Antibody recognition of replication factor A protein 3

The target is replication factor A protein 3 from Sordariomycetes fungi, the small subunit of the eukaryotic complex that coats single-stranded DNA. The sequence used here may represent just one domain of the protein.

Target sequence: MEPISTPRVSGRYIESYINKNVMIVGKVIQVRGTEALIDADGQISINLTAQEHLTPGNACQIIGKVNTDLSIKVLTSKDLGDNVDYNVVQSVVDATQQYREMFVFDN

The site lies mostly on β-strands and their adjoining loops, and its surface is largely polar and charged, with a few leucines. The binder is an antibody Fv.

Starting heavy and light variable domains: VH: EVQLVQSGAEVKKPGSSVKVSCKASGYTFTDYVISWVRQAPGQGLEWMGEIDPKYGDAYYAQKFQGRVTITADESTSTAYMELSSLRSEDTAVYYCARRKNGGAFILDYWGQGTLVTVSS VL: NFMLTQPHSVSESPGKTVTISCTRSSGSIDSHWLQWYQQRPGSAPTTVIYRAKERASGVPDRFSGSIDSSSNSASLTISGLKTEDEADYYCQSIDFGPFELVFGGGTKLTVL

Backbone model:
């Protein structure tokens, strides 16, 4: 109901959110220990905690902080299964970013 | 100041093993993966493997699987690389280097290197 | 599995510009995962460019990086060459298949 200050992003937008919390949805490509690779309009590296369990091949939702190297340190994750339309996901992200001036981000 | 200080040069006979240490300082040891990279004389850089010292998870390049063992001691902030069944072609400078866990795979700080010479 | 191919050596005069290429053999080259290192004789490598285009701290702005998707390659360009730029240069990426770091073969830059 209330994901305040958690803008939806993808690979094409993520550089504008360094040091900020974001929400990203992507396909889990690979998981190794606490490192994961997802595809969310480009490949993005994720630093998981020990509690996150992602399934390669499934979609996931990641909420986390963007590092200066454009990787994401996870706060929470959710498995979205294998029936996600990534074109729709990107369209929602694009729409959110089109209205970016309506969402104030403190530096 | 971030530093990775490695143990001194070694001369080894074929068939033996060598264990190189890499002591880290100036940062939180468990926040970074330690990679090992070697360089034979006049040759390029070759990645050997790495360890996540927080969990003790080690990963090895396929070429070295079965001959290399990488460990870390959190209490001393020291990583170790052991290479067994040494051959003359293992003569090289062995570097440790760090990268952020879950990051962009940048080796941002390197040790000074340890020369291992394998000769009869 | 892929390889990164670099020329074995390049040379150029002080004050001139040199470009060192790094060509990926299979799969698309990706700027997010591409680094350049400089190694002076007798020393450990140091990072000069990360994420294909970003200069590491303290690196002069005469060092720049680029990607050419059509040739599947990255380039390190050094303008205003100085004698201190004489070094070996390596590109590096990650092969997510085996999850192994991959280095290019290295390029020896001579400043004549």
């Amino acid at each position: 109901m209330e994901p305040i200050s958690t803008p939806r992003v993808s690979g094409r937008y993520i550089e504008s959110y360094i040091n900020k919390n974001v929400m990203i949805v992507g396909k889990v490509i690979q998981v190794r220990g606490t490192e994961a690779l997802i595809d969310a309009d480009g490949q993005i590296s994720i630093n998981l905690t020990a509690q996150e369990h992602l399934t390669p091949g499934n979609a996931c939702q990641i909420i986390g902080k963007v590092n200066t190297d454009l990787s994401i340190k996870v706060l929470t994750s959710k498995d979205l299964g294998d029936n996600v339309d990534y074109n729709v996901v990107q369209s929602v992200v694009d729409a959110t970013q089109q209205y970016r001036e309506m969402f104030v981000f403190d530096n | 100041e971030v530093q990775l200080v490695q143990s001194g040069a070694e001369v080894k006979k074929p068939g033996s093993s060598v264990k190189v240490s890499c002591k880290a300082s100036g940062y939180t040891f468990t926040d970074y993966v330690i990679s090992w990279v070697r360089q034979a004389p006049g040759q390029g850089l070759e990645w050997m493997g790495e360890i996540d010292p927080k969990y003790g998870d080690a990963y090895y390049a396929q070429k070295f699987q079965g001959r290399v063992t990488i460990t870390a001691d959190e209490s001393t902030s020291t990583a170790y690389m052991e290479l067994s069944s040494l051959r003359s072609e293992d003569t090289a400078v062995y570097y440790c280097a760090r990268r952020k866990n879950g990051g962009a795979f940048i080796l941002d700080y390197w040790g000074q290197g340890t020369l291992v010479t394998v000769s009869s | 599995n892929f390889m990164l191919t670099q020329p074995h050596s390049v040379s150029e005069s002080p004050g001139k510009t040199v470009t060192i290429s790094c060509t990926r053999s299979s799969g698309s080259i990706d700027s997010h995962w591409l680094q350049w290192y400089q190694q002076r004789p007798g020393s450990a490598p140091t990072t000069v460019i990360y994420r294909a285009k970003e200069r590491a701290s303290g690196v002069p702005d005469r060092f720049s990086g680029s990607i050419d998707s059509s040739s599947n390659s990255a380039s390190l360009t050094i303008s205003g060459l100085k004698t201190e730029d004489e070094a070996d240069y390596y590109c590096q990426s990650i092969d997510f298949g085996p999850f192994e770091l991959v280095f290019g073969g290295g390029t020896k830059l001579t400043v004549l």

Binder residues carry the prefix H: or L: for the heavy or light chain, and target residues have no prefix. Numbering is sequential along each chain and follows no antibody scheme. All structures and effects on binding described here come from computation, not experiment.

In the starting model, the target's Arg32 forms a salt bridge with H:Glu50 and lies against H:Tyr59 and L:Phe99, while Glu35 pairs with H:Arg99. The two pairs are close enough that like charges also approach each other. The backbone of CDR-H3 hydrogen-bonds to Glu35, Ser45 and Asp69, and light-chain aromatic rings cover Gln30, Leu37, Gln43 and Ser45. Each variant is made from, and compared with, the best design so far, called the incumbent.

1. The first variant has isoleucine in place of H:Ala104, a CDR-H3 residue that rests against Asp69 in a target loop and hydrogen-bonds to it through the backbone. It is predicted to bind more tightly and becomes the incumbent. Isoleucine keeps the packing on Asp69 without the hydrogen bond, and elsewhere L:Gly97 gains a backbone hydrogen bond to Gln30. The larger side chain may fill the space better and shift the seating of the Fv a little.

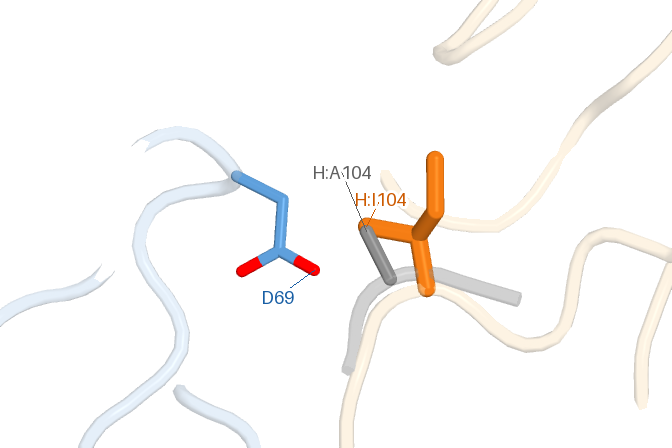
Isoleucine in place of H:Ala104 beside Asp69, with the old side chain gray, the new one orange and the target's residues blue. Throughout, dashed lines are the polar contacts of just the one model drawn; the description keeps to bonds found in a majority of the models.

2. Valine goes in place of H:Ile104, the CDR-H3 side chain now lying on Asp69. The modelled interaction gets far weaker, and isoleucine stays. No reliable binding arrangement emerges, so there are no new contacts to interpret. Valine may impose the constraints of β-branching, which alanine escapes, without the compensating reach of isoleucine.

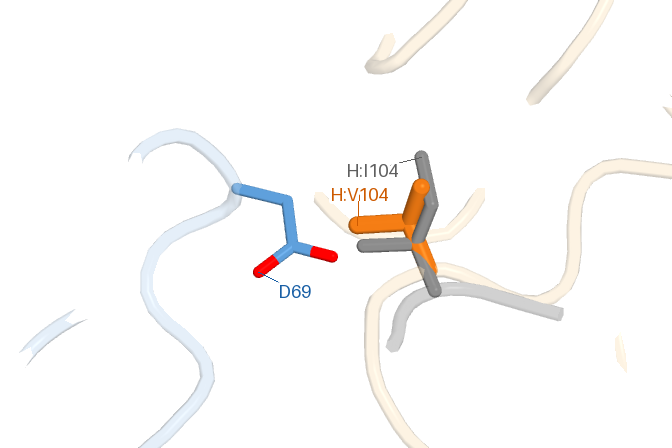
Valine in place of H:Ile104, shown with the target's Asp69.

3. Alanine in place of H:Tyr55 removes a CDR-H2 ring that touches Thr34 and Ala50. Predicted binding is about the same, and the incumbent is kept. Alanine sits against Gly33, while H:Asp52 now packs and hydrogen-bonds with Thr34. H:Arg99 no longer crowds the like-charged Arg32, but H:Asn101 loses its packing on Glu35 and L:Gly97 its bond to Gln30. These gains and losses plausibly cancel.

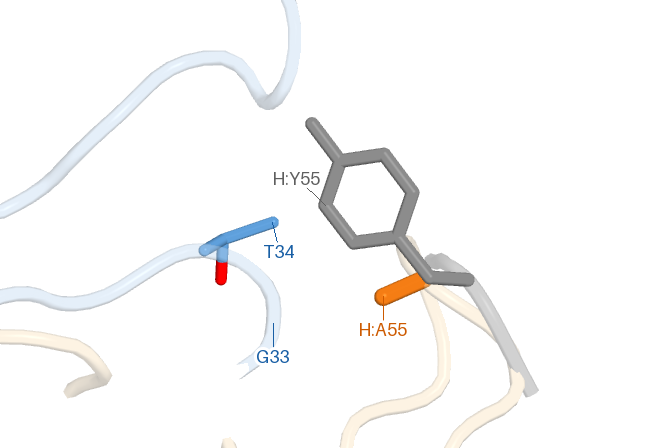
Alanine in place of H:Tyr55 near Gly33 and Thr34, with the earlier binder superimposed on the new pose.

4. In CDR-L3, leucine is put in place of L:Phe96, which covers Leu37 and makes a backbone hydrogen bond to Gln30. The variant comes out far behind in the prediction and is set aside. Its position on the target is uncertain. Leu37 is one of the site's few nonpolar footholds, and a broad, flat ring probably covers it in a way that a branched aliphatic group cannot.

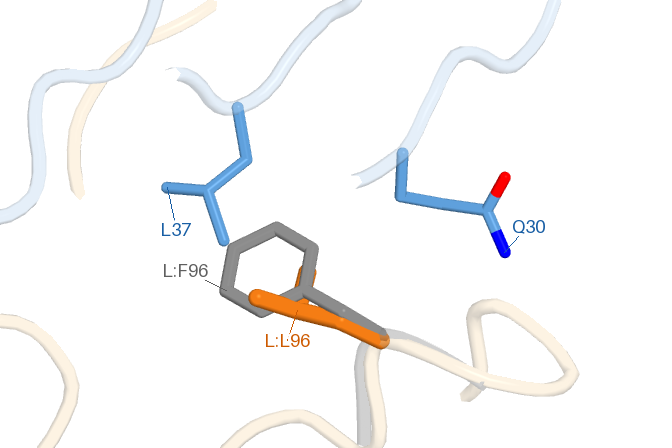
Leucine in place of L:Phe96, overlaid on the earlier design's pose beside Gln30 and Leu37.

5. Two mutations come together: tryptophan in place of H:Tyr59 in CDR-H2, and alanine in place of L:His32 in CDR-L1. The tyrosine lies against Arg32, whereas the histidine only grazes Gln43. The pair is computed to be strongly unfavorable, and neither is kept. The model finds no dependable complex. A bulkier ring might disturb the arrangement around Arg32, but the effects of the two mutations cannot be separated.

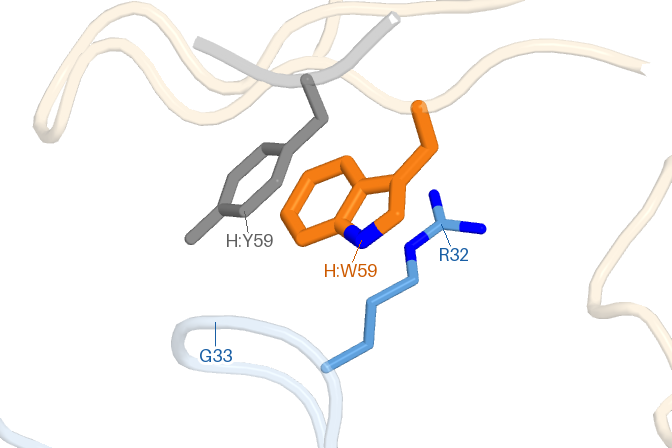
Tryptophan in place of H:Tyr59, shown with Arg32 and Gly33.

6. Asparagine in place of L:Gly97 adds a side chain where the CDR-L3 backbone hydrogen-bonds to Gln30. This variant is predicted to bind much more weakly, so glycine remains. With no well-defined complex to inspect, the reason is conjectural: the loop may need glycine's conformational freedom, or it may have no room for a side chain.

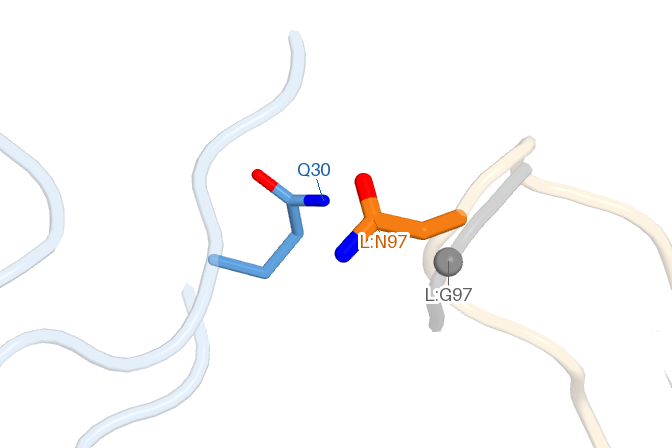
Asparagine in place of L:Gly97, overlaid on the earlier design's pose beside Gln30.

7. Tyrosine stands in place of L:Arg51, a CDR-L2 residue that makes only glancing contact with Glu15, Asp69 and Leu70 in the incumbent. The prediction puts the variant far behind, and arginine is retained. The Fv has no convincing placement, and the sparse original contacts do not explain so large an effect. One possibility is that the positive charge matters near the acidic Glu15 and Asp69, since electrostatic attraction does not require close packing.

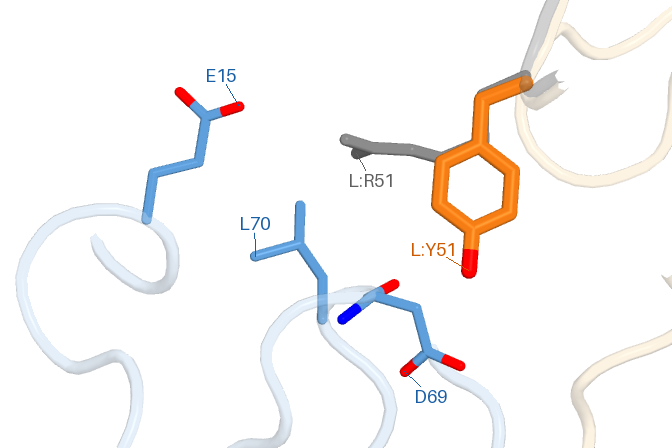
Tyrosine in place of L:Arg51, shown with Glu15, Asp69 and Leu70.

8. Phenylalanine in place of L:Trp33 alters a framework residue that lies across Leu37, Gln43 and Ser45 and hydrogen-bonds to Gln43. The modelled interaction gets stronger, making this the new incumbent. Phenylalanine still meets Leu37 and Ser45 but gives up the hydrogen bond. The smaller ring may fit these strands more comfortably, and a polar contact that competes with water is often worth little.

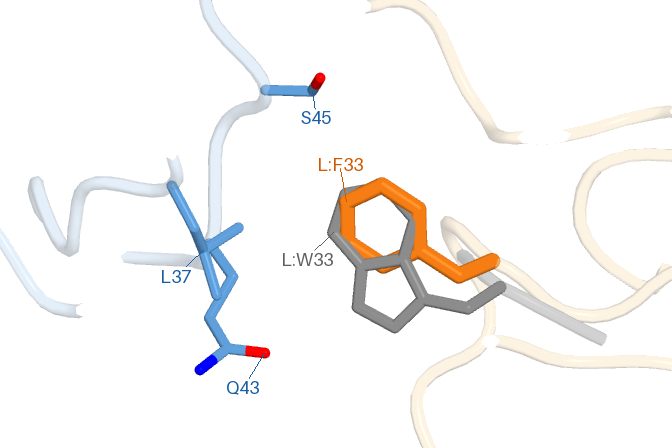
Phenylalanine in place of L:Trp33, shown with Leu37, Gln43 and Ser45.

9. Lysine is introduced in place of H:Gly103, where CDR-H3 forms a backbone hydrogen bond to Ser45. The mutation is computed to be highly unfavorable and is dropped. No trustworthy bound geometry results. Although Asp69 offers an opposite charge nearby, the loop probably runs too close to the target strand to accommodate a long side chain.

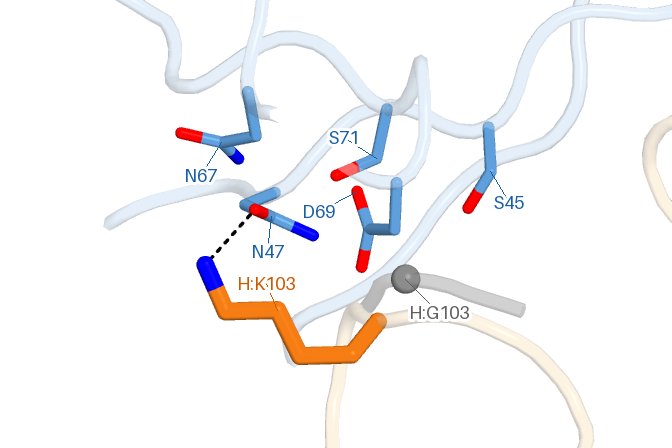
Lysine in place of H:Gly103, shown with Ser45, Asn47, Asn67, Asp69 and Ser71.

10. This variant carries leucine in place of L:Phe99, the CDR-L3 residue that spans Gln30, Arg32 and Glu35 and has a backbone hydrogen bond to Arg32. It is predicted to bind far more weakly, and the incumbent stands. The binding mode is left unresolved. An aromatic face can stack on the planar groups of arginine and glutamine, and leucine presumably offers a poor substitute.

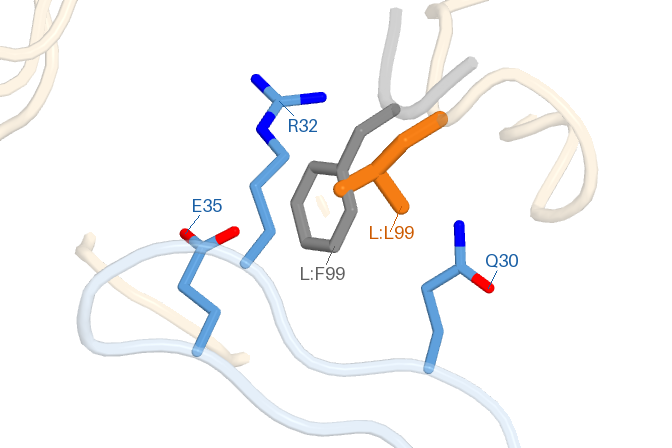
Leucine in place of L:Phe99, shown with Gln30, Arg32 and Glu35.

11. The same loop receives threonine in place of L:Pro98 and tryptophan in place of L:Phe99. The proline has no persistent contact with the target, while the phenylalanine covers Gln30, Arg32 and Glu35. The variant comes out ahead in the prediction, and both mutations are carried forward. Tryptophan extends the packing to Val31 and Ala36, although the backbone hydrogen bond to Arg32 disappears, as do those from L:Phe96 and L:Gly97 to Gln30. The wider ring is a plausible contributor. Threonine makes no lasting contact but could reshape the loop, so the gain belongs to the pair.

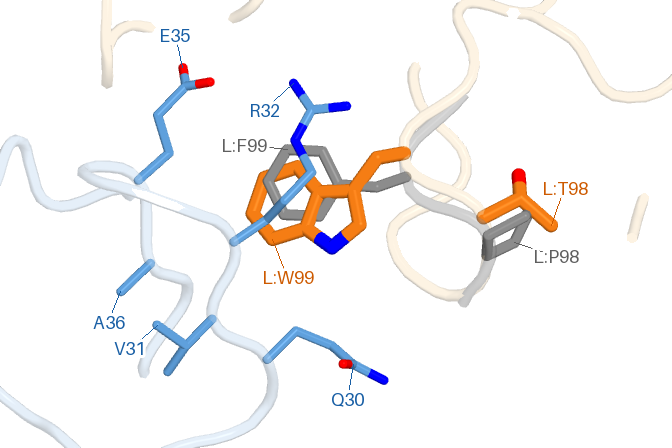
Tryptophan in place of L:Phe99 and threonine in place of L:Pro98, shown with Gln30, Val31, Arg32, Glu35 and Ala36.

12. Asparagine in place of H:Asp52 in CDR-H2 is combined with histidine in place of H:Gly102 in CDR-H3. The aspartate only brushes Thr34, and the glycine makes backbone hydrogen bonds to Glu35 and Ser45. The modelled interaction gets much weaker, and both mutations are discarded. H:Asn52 remains marginal. Histidine meets Asn47 and Asn67 and hydrogen-bonds to the latter, but the glycine's bonds are gone, and neighboring H:Asn101 loses its hold on Thr34, Glu35 and Asn47. Displacement of CDR-H3 seems the likelier cause, though neither mutation is tested alone.

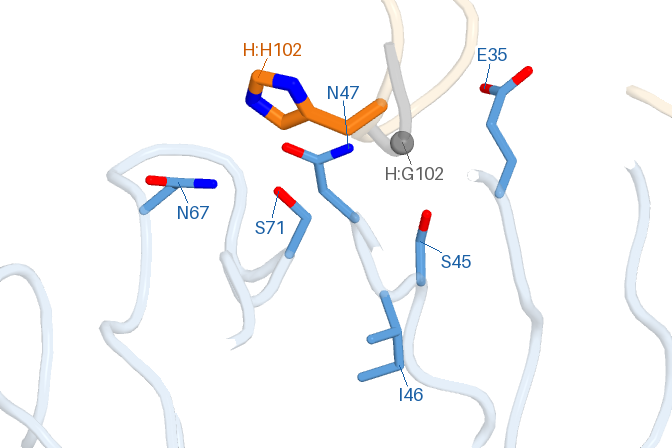
Histidine in place of H:Gly102, shown with Glu35, Ser45, Ile46, Asn47, Asn67 and Ser71.

13. Asparagine goes in place of L:His32, the CDR-L1 residue at the fringe of Gln43. The mutation is computed to be favorable and joins the incumbent. Asparagine makes only faint contact with Gln43 and Leu70, so the contacts do not explain the gain. A small, neutral, polar group may simply be easier to accommodate at this edge.

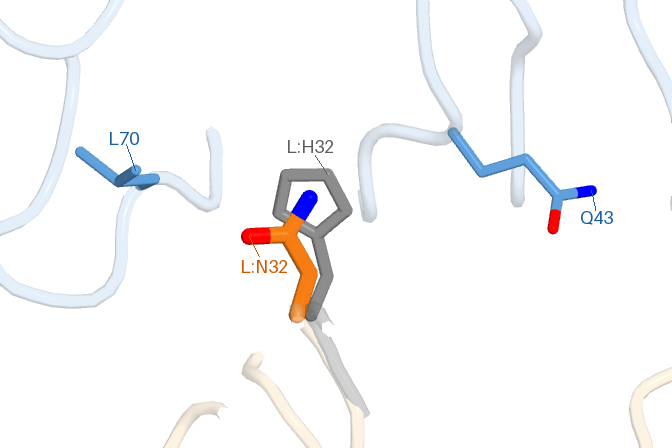
Asparagine in place of L:His32, shown with Gln43 and Leu70.

14. Tyrosine in place of H:Glu50 in CDR-H2 accompanies lysine in place of H:Asn101 in CDR-H3. The glutamate forms a salt bridge with Arg32 while lying near Glu35, and the asparagine hydrogen-bonds to Thr34 and Asn47 and rests on Glu35. The variant comes out behind in the prediction and is not adopted. Both new side chains scarcely reach those partners. Losing the salt bridge and hydrogen bonds probably outweighs the relief of like-charge contacts, including that between H:Arg99 and Arg32, but each mutation's share is unknown.

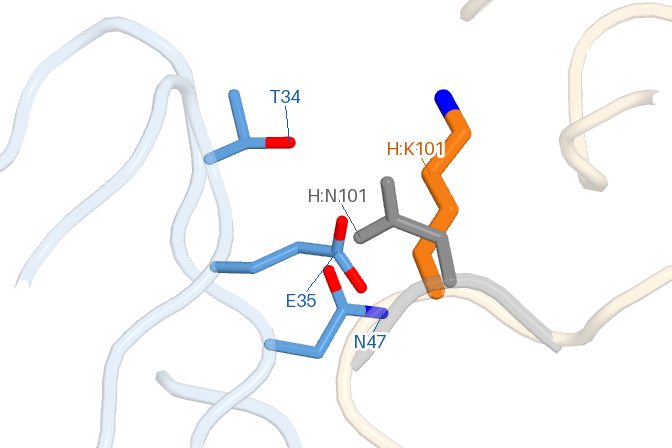
Lysine in place of H:Asn101, shown with Thr34, Glu35 and Asn47.

15. Histidine is tried in place of H:Asn101, the CDR-H3 residue that links Thr34 and Asn47 and lies against Glu35. The prediction is essentially level, and asparagine stays. Histidine preserves both hydrogen bonds and the Glu35 contact, adding packing on Thr34 and a backbone hydrogen bond to Asn47. Its ring nitrogens appear to stand in for the amide, with no net benefit from the extra contacts.

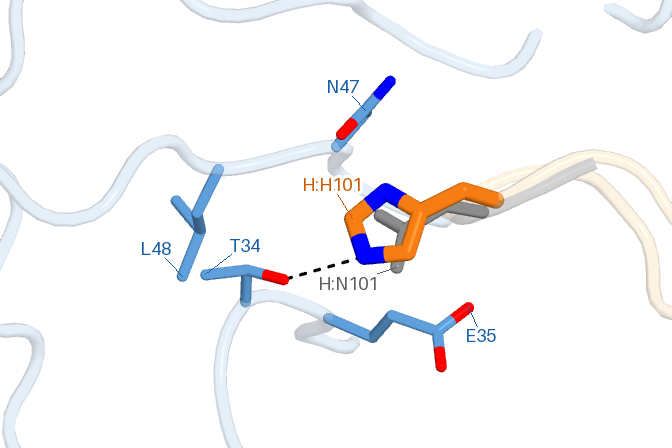
Histidine in place of H:Asn101, shown with Thr34, Glu35, Asn47 and Leu48.

The best design overall is variant 13, which differs from the start in having H:Ile104, L:Asn32, L:Phe33, L:Thr98 and L:Trp99. It is predicted to bind far more tightly than the starting Fv. Its interface is modelled with confidence and also includes a salt bridge from H:Lys100 to Asp69 and packing of H:Phe105 on Glu35.

Final sequences: VH: EVQLVQSGAEVKKPGSSVKVSCKASGYTFTDYVISWVRQAPGQGLEWMGEIDPKYGDAYYAQKFQGRVTITADESTSTAYMELSSLRSEDTAVYYCARRKNGGIFILDYWGQGTLVTVSS VL: NFMLTQPHSVSESPGKTVTISCTRSSGSIDSNFLQWYQQRPGSAPTTVIYRAKERASGVPDRFSGSIDSSSNSASLTISGLKTEDEADYYCQSIDFGTWELVFGGGTKLTVL

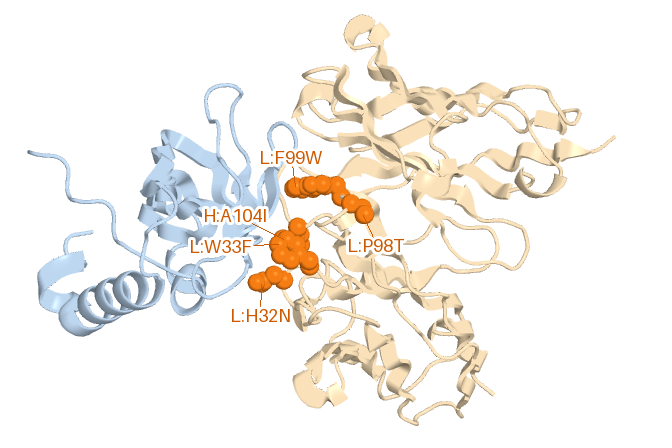
The final complex, with the target pale blue, the binder pale orange and the side chains that differ from the start as orange spheres.

For this target, the predictions favor aromatic rings matched in size to their patches of strand: phenylalanine at L:33 and L:96 over Leu37, and tryptophan at L:99 against Arg32 and its neighbors, together with threonine at L:98. They favor a closely approaching CDR-H3, with glycines at H:102 and H:103, asparagine or histidine at H:101 to bridge Thr34 and Asn47, and isoleucine at H:104 against Asp69. The preferred models keep complementary charges, with H:Glu50 facing Arg32, H:Arg99 facing Glu35, and H:Lys100 and L:Arg51 near Asp69. At the rim, asparagine is preferred to histidine at L:32, and the ring at H:55 appears dispensable.

The predictions argue against leucine at either CDR-L3 aromatic position, valine at H:104, tyrosine at L:51, and added bulk at the interface glycines. Replacing H:Glu50 or H:Tyr59 beside Arg32 also looks risky, although that evidence comes only from paired mutations.